# Nanobody mutations against a DUF4332 domain-containing protein

Target, a DUF4332 domain-containing protein from Bacteroidota: MTGKTTIQEVLLFPQMKPENVQKKDSAERYTEIGVPTEWVEPLQKLGYDMVDKLKGLNPNKLHQDLCGYNKKNKLGLANPTKEMVEQWCLDPWD

Starting nanobody, numbered sequentially along the chain: QVQLQESGGGSVQAGGSLTLSCAASGYTESVNVIGWFRQAPGKENEGVAAIFILIGRTTYADSVKGRFTISRDNAKDTVYLRMNSLKPEDTAIYYCASKGRDRNSGGFKKYWGQGTQVTVSS

This is the structural model for those sequences.
Amino acid sequence: MTGKTTIQEVLLFPQMKPENVQKKDSAERYTEIGVPTEWVEPLQKLGYDMVDKLKGLNPNKLHQDLCGYNKKNKLGLANPTKEMVEQWCLDPWD
Amino acid sequence: QVQLQESGGGSVQAGGSLTLSCAASGYTESVNVIGWFRQAPGKENEGVAAIFILIGRTTYADSVKGRFTISRDNAKDTVYLRMNSLKPEDTAIYYCASKGRDRNSGGFKKYWGQGTQVTVSS
């Protein structure tokens, strides 16, 4: 392929509009830190569309907000424990 | 209320290995993460490695990834930092630290050990 510079030239183009703004993290990013799958969408709808936005939150307040969201929207989910929510909010470096 | 006691520091030649230990005592059920920080002369404190107690997830600074391993002995409330392929730039005081729930609901409170010196000579 070294003689086929066209592929090489395309790979060297620095401007790519398609490095599109990823508007939210994948569900796998959340489950890696212990978020149950069924809670990923509620978290994102509450405004935590990137896992990093959970870091440093007050876990008691987030827990209350999640339990309230579950009840208000009649989702019927098992509420996360306070201990689970604490783990989601931890920033080990801060 | 949480007390952390480091051990295992010392001097080693470049390329060598050391294992640090952090024994946690007191109220360990409130501890959510235990990790290691280090401070070299003239530098700021930096995070090295951490283990999340509930889910077992580990995380590392880029500078030590692949060389250092953090682990936990569930039976002894002890966290280890196995340091391989040591370099002179790893020379620092290493501190064990934990984060747990603060009774005042302000989030988390961090607790620190006294530090243990690691010296890596060329």
């Amino acid at each position: 392929m070294t003689g086929k510079t066209t592929i090489q030239e395309v790979l060297l183009f620095p401007q790519m509009k398609p490095e599109n703004v990823q508007k939210k993290d994948s569900a796998e990013r959340y489950t890696e830190i212990g978020v149950p799958t069924e809670w990923v969408e509620p978290l994102q709808k509450l405004g935590y569309d990137m896992v990093d936005k959970l870091k440093g939150l007050n876990p008691n307040k987030l827990h209350q907000d999640l339990c309230g969201y579950n009840k208000k929207n009649k989702l019927g989910l098992a509420n996360p424990t306070k201990e689970m929510v604490e783990q989601w909010c931890l920033d080990p470096w801060d | 209320q949480v007390q952390l006691q480091e051990s295992g520091g010392g001097s080693v030649q470049a390329g060598g290995s050391l294992t640090l230990s952090c024994a946690a005592s007191g109220y360990t059920e409130s501890v959510n993460v235990i990790g290691w920080f280090r401070q070299a002369p003239g530098k700021e404190n930096e995070g090295v490695a951490a283990i999340f107690i509930l889910i077992g997830r580990t995380t590392y600074a880029d500078s030590v990834k692949g060389r250092f391993t953090i682990s936990r002995d569930n039976a002894k409330d002890t966290v280890y930092l196995r340091m391989n392929s040591l370099k002179p730039e790893d020379t620092a005081i290493y501190y064990c630290a934990s984060k747990g729930r603060d009774r005042n609901s302000g989030g988390f409170k961090k607790y620190w050990g006294q530090g243990t010196q690691v010296t890596v000579s060329s």

No binder here has been made or tested; all structures and binding effects are predictions.

## 1. Arg101Lys and Phe108Leu

In the binder's CDR3, Arg101 lies against target Pro59 and forms a salt bridge with Glu86, while Phe108 touches target Leu90. According to the model, Arg101Lys with Phe108Leu likely has little effect on binding. Lysine keeps the salt bridge and leucine the hydrophobic contact, which may explain the tolerance. The starting sequence remains the working design.

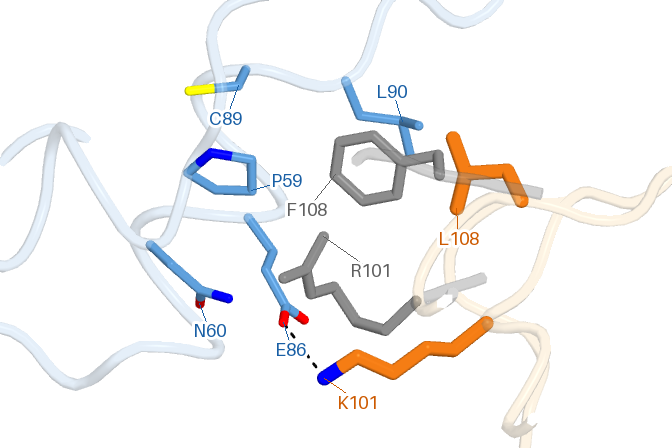
Arg101Lys and Phe108Leu near target Pro59, Glu86 and Leu90, with old side chains gray, new ones orange and target residues blue. Only one of the repeated predictions is pictured each time, with dashes for its possible hydrogen bonds; some don't hold up in repeat predictions, and the text doesn't count them.

## 2. Ile53Leu and Leu54Phe

In CDR2, Ile53 grazes target Gln87, and Leu54 rests on target Glu83 and Met84. This pair of mutations registers as probably neutral for affinity. Leu53 remains peripheral and Phe54 settles against Gln87, apparently an even exchange. Neither is kept.

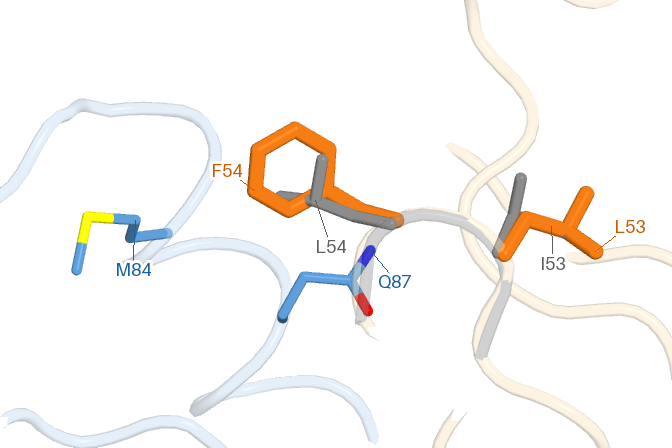
Ile53Leu and Leu54Phe near target Met84 and Gln87, with the old binder laid onto the new pose.

## 3. Ala50Tyr and Lys99Arg

Ala50 in CDR2 touches target Trp93. Lys99 in CDR3 lies along target Leu90 and hydrogen-bonds to the backbone of Asp91 and Asp94. The mutant is predicted to bind more loosely than the working design and is dropped. The model cannot place it reliably, so crowding by either larger side chain is only a guess.

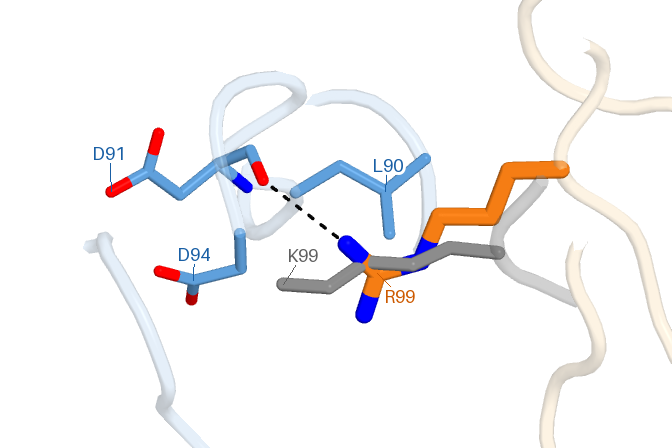
Lys99Arg near target Leu90, Asp91 and Asp94.

## 4. Val33Trp and Thr59Tyr

Val33 in CDR1 contacts target Leu90, and Thr59 in CDR2 contacts target Trp93. The modelled interaction suffers when both become aromatic, and the mutations are discarded. The added bulk may not fit, but the binding geometry is too uncertain to tell.

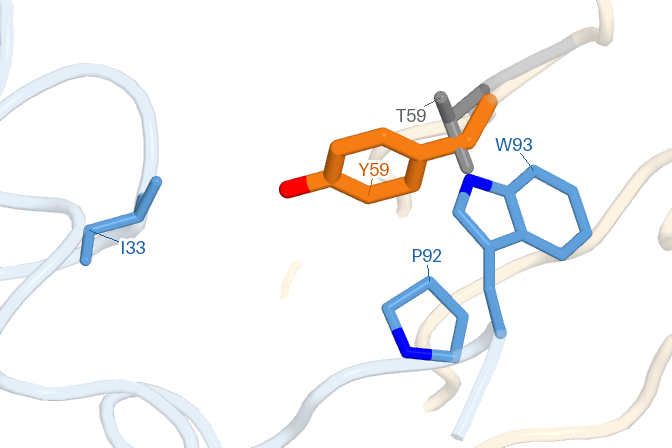
Thr59Tyr near target Ile33, Pro92 and Trp93, with the mutant laid onto the earlier design's pose.

## 5. Phe108Tyr

This mutation adds a hydroxyl to the CDR3 ring that touches target Leu90. By the model's account, binding likely stays about the same. Tyr108 retains Leu90 and hydrogen-bonds to target Glu86, but that bond may only repay the cost of taking polar groups out of water. The working design is unchanged.

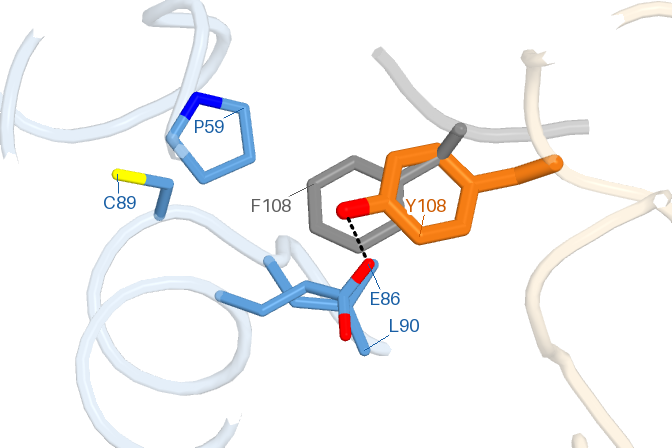
Phe108Tyr near target Pro59, Glu86, Cys89 and Leu90.

## 6. Arg101Phe

An aromatic ring replaces the arginine that touches target Pro59 and pairs with Glu86. The prediction signals a large affinity gain, and this mutant becomes the working design. Phe101 lies against target Pro59, Asn60 and Glu86, while binder Arg103 takes over the salt bridge. Binder Asn32 loses a backbone hydrogen bond with target Gln87. The ring probably covers the surface around the proline better than a flexible, charged chain, and Glu86 still has a partner.

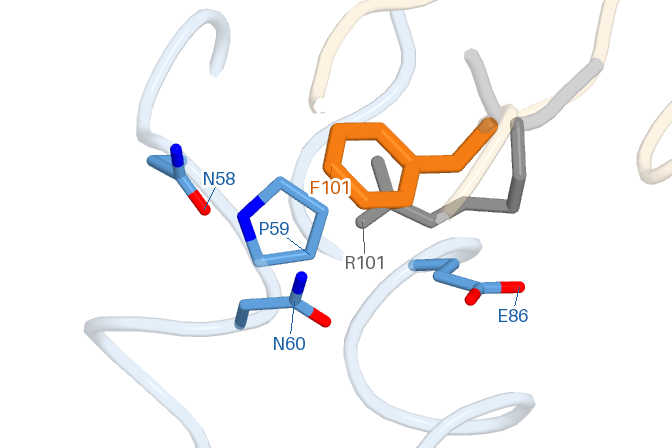
Arg101Phe near target Asn58, Pro59, Asn60 and Glu86.

## 7. Phe52Val and Ile55Val

In the working design's CDR2, Phe52 spans target Gln87, Leu90 and Pro92, and Ile55 touches target Ile33 and Gln87. The double mutant is expected to be a far looser binder and is set aside. Val52 no longer reaches Pro92, Val55 loses Ile33, and binder Ala50 parts from target Trp93. The shorter side chains probably leave hydrophobic surface uncovered.

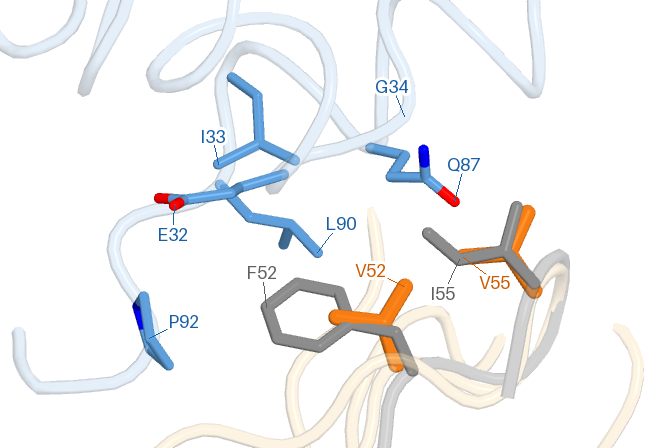
Phe52Val and Ile55Val near target Ile33, Gln87, Leu90 and Pro92.

## 8. Arg103Leu and Phe108Leu

Arg103 rests on target Lys82 and pairs with Glu86, while Phe108 now contacts target Pro59, Cys89 and Leu90. The computed interaction weakens, so neither mutation is retained. Leu103 only brushes target Asn60, and Leu108 hardly reaches Leu90. The lost salt bridge, the thinner packing or both could be responsible.

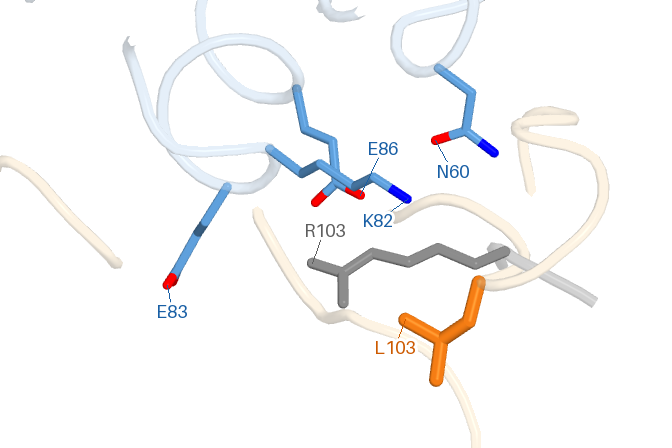
Arg103Leu near target Asn60, Lys82 and Glu86.

## 9. Ile55Val

Here the isoleucine touching target Ile33 and Gln87 is shortened by a methyl group, with no other change. The model indicates that this likely diminishes binding, and Ile55 stays. Valine loses Ile33 and only skims Gln87, so isoleucine's reach seems to matter. The loss is smaller than in mutant 7, suggesting that Phe52Val carries its own cost there.

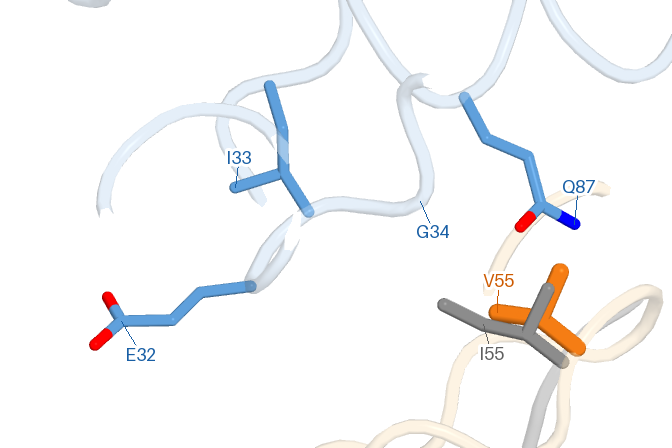
Ile55Val near target Ile33, Gly34 and Gln87.

## 10. Ile55Tyr and Arg57Lys

Both original CDR2 residues lean on target Ile33, and Ile55 also meets Gln87. The prediction flags a possible affinity loss, and the pair is dropped. Tyr55 makes only glancing contact with target Met84 and Gln87, while Lys57 shifts to Glu32. Neither covers Ile33, which suggests that extra size at position 55 is no substitute for fit.

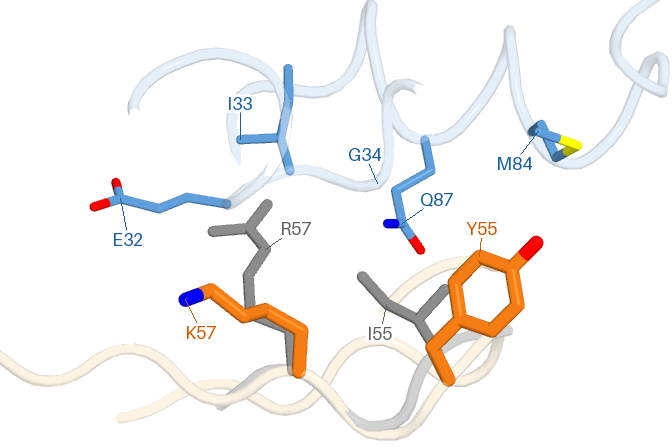
Ile55Tyr and Arg57Lys near target Glu32, Ile33, Met84 and Gln87.

## 11. Lys99Trp and Arg103His

Lys99 hydrogen-bonds to the target backbone at Asp91 and Asp94, and Arg103 forms the salt bridge with target Glu86. This mutant is modelled as a much looser binder than the working design and is not kept. Trp99 touches target Leu90 and Asp94 without those hydrogen bonds, and His103 scarcely reaches Glu86. Removing positive charges that face acidic residues probably hurts, though the two effects cannot be separated.

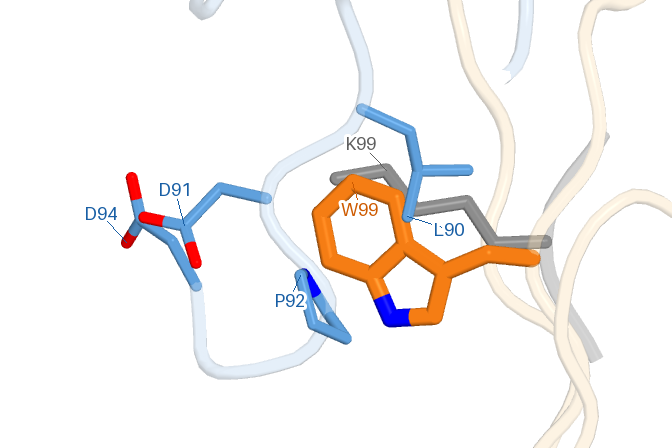
Lys99Trp near target Leu90, Asp91, Pro92 and Asp94.

## 12. Gly106Asp and Phe108Tyr

In CDR3, Gly106 lies at the edge of contact with target Asn58, and Phe108 sits on target Pro59, Cys89 and Leu90. The predicted interaction benefits, and both mutations enter the working design. Asp106 hydrogen-bonds to Asn58. Tyr108 keeps Pro59 and Leu90 and bonds to the backbone of target Glu86. These polar contacts plausibly secure the loop. Phe108Tyr alone is neutral in mutant 5, but that mutant lacks Phe101, so neither mutation can take sole credit.

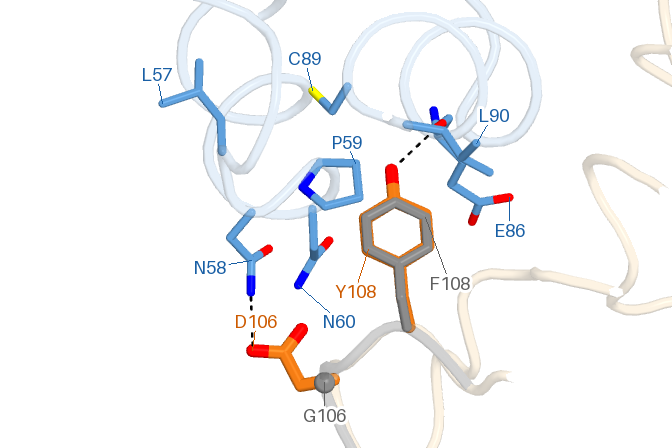
Gly106Asp and Phe108Tyr near target Asn58, Pro59, Glu86 and Leu90.

## 13. Thr59Trp and Lys110Tyr

Thr59 touches target Trp93, and Lys110 in CDR3 hydrogen-bonds to the backbone of target Asp94. In the model, these mutations likely reduce binding, and both are discarded. Both new rings contact Trp93, and Trp59 also reaches target Pro92, but binder residues 99 and 110 lose their bonds to Asp94. The added packing apparently fails to compensate.

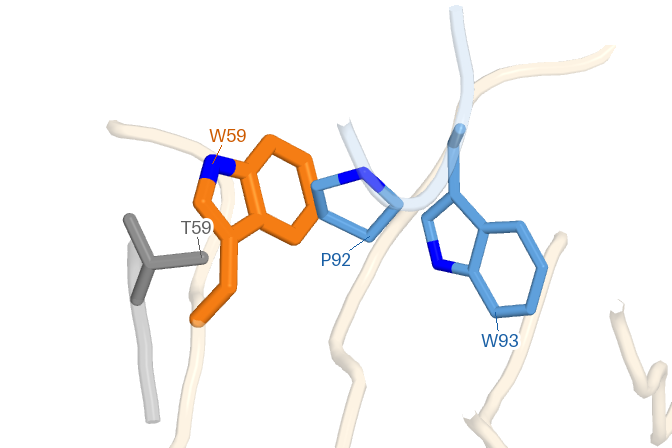
Thr59Trp near target Pro92 and Trp93.

## 14. Leu54Phe

The leucine resting on target Glu83 and Met84 is now replaced on its own. The calculation points to a large affinity loss, so Leu54 stays. Phe54 keeps Glu83 but trades Met84 for Gln87. That exchange is tolerated alongside Ile53Leu in mutant 2, so its cost seems to depend on the surrounding sequence; the contacts alone do not explain the difference.

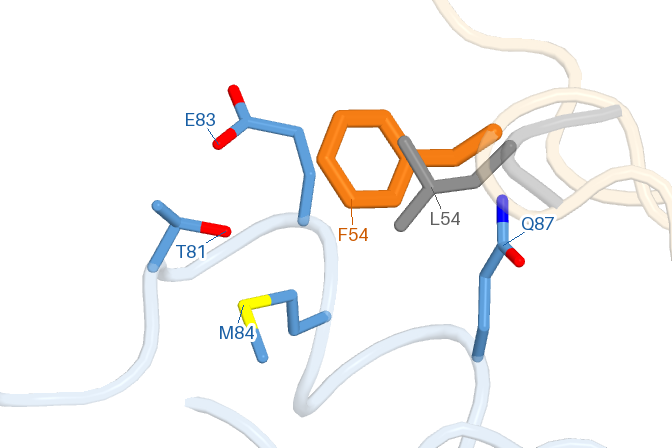
Leu54Phe near target Glu83, Met84 and Gln87.

## 15. Tyr108Arg

Tyr108 covers target Pro59 and Leu90 and bonds to the Glu86 backbone. The arginine mutant is predicted to bind far more loosely and is dropped. Arg108 bonds to the target backbone at Leu57 and Cys89 but leaves Pro59, and binder Phe52 loses target Leu90. This largely nonpolar site probably suits an uncharged side chain, even when a charged one finds hydrogen bonds.

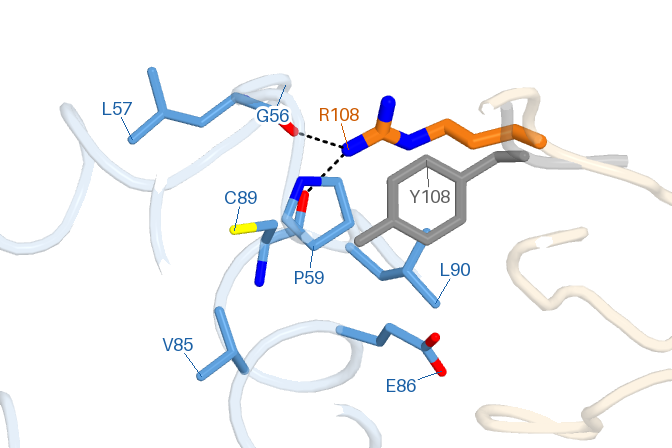
Tyr108Arg near target Leu57, Pro59, Glu86, Cys89 and Leu90.

## 16. Arg57Ser

Arg57 in CDR2 lies against target Ile33. The modelled interaction suffers with serine, and the working design stands. Ser57 hydrogen-bonds to the backbone of target Glu32 but, like lysine in mutant 10, gives up Ile33. Arginine's value here therefore seems to lie in packing.

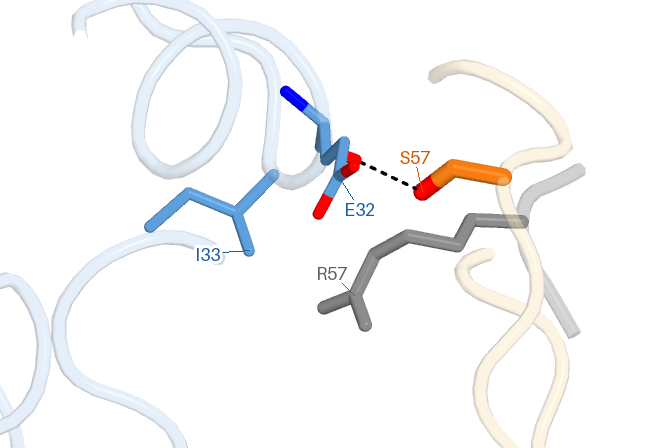
Arg57Ser near target Glu32 and Ile33.

## What the target wants from a binder

The best design is mutant 12, carrying Arg101Phe, Gly106Asp and Phe108Tyr. Its interface is modelled with confidence, and it is predicted to bind far better than the starting nanobody.

Final sequence: QVQLQESGGGSVQAGGSLTLSCAASGYTESVNVIGWFRQAPGKENEGVAAIFILIGRTTYADSVKGRFTISRDNAKDTVYLRMNSLKPEDTAIYYCASKGFDRNSDGYKKYWGQGTQVTVSS

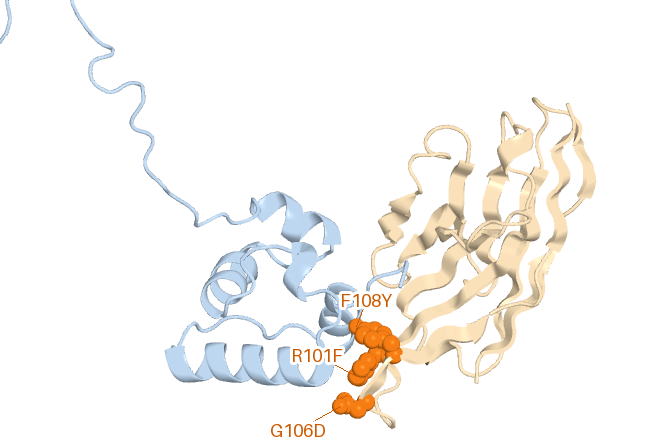
The final complex, with the target pale blue, the binder pale orange and side chains that differ from the start as orange spheres.

The predictions favor aromatic cover around target Pro59 and Leu90, supplied by binder Phe101, Phe52 and Tyr108. Phe101 gives the clearest gain. They also favor well-placed polar partners: binder Arg103 for target Glu86, Asp106 for Asn58, and Lys99 and Lys110 for the backbone near Asp94. Support for these comes only from paired mutations.

In CDR2, the model prefers leucine at 54 against target Met84, and isoleucine at 55 and arginine at 57 against target Ile33. It disfavors shortening residues 55 and 57 or putting arginine at 108. Mutants that add aromatic bulk at binder positions 33, 50 or 59, beside target Leu90 and Trp93, also fare worse, though each carries a second change. Throughout, a new hydrogen bond or a larger ring is a poor predicted trade when it displaces a contact that already fits.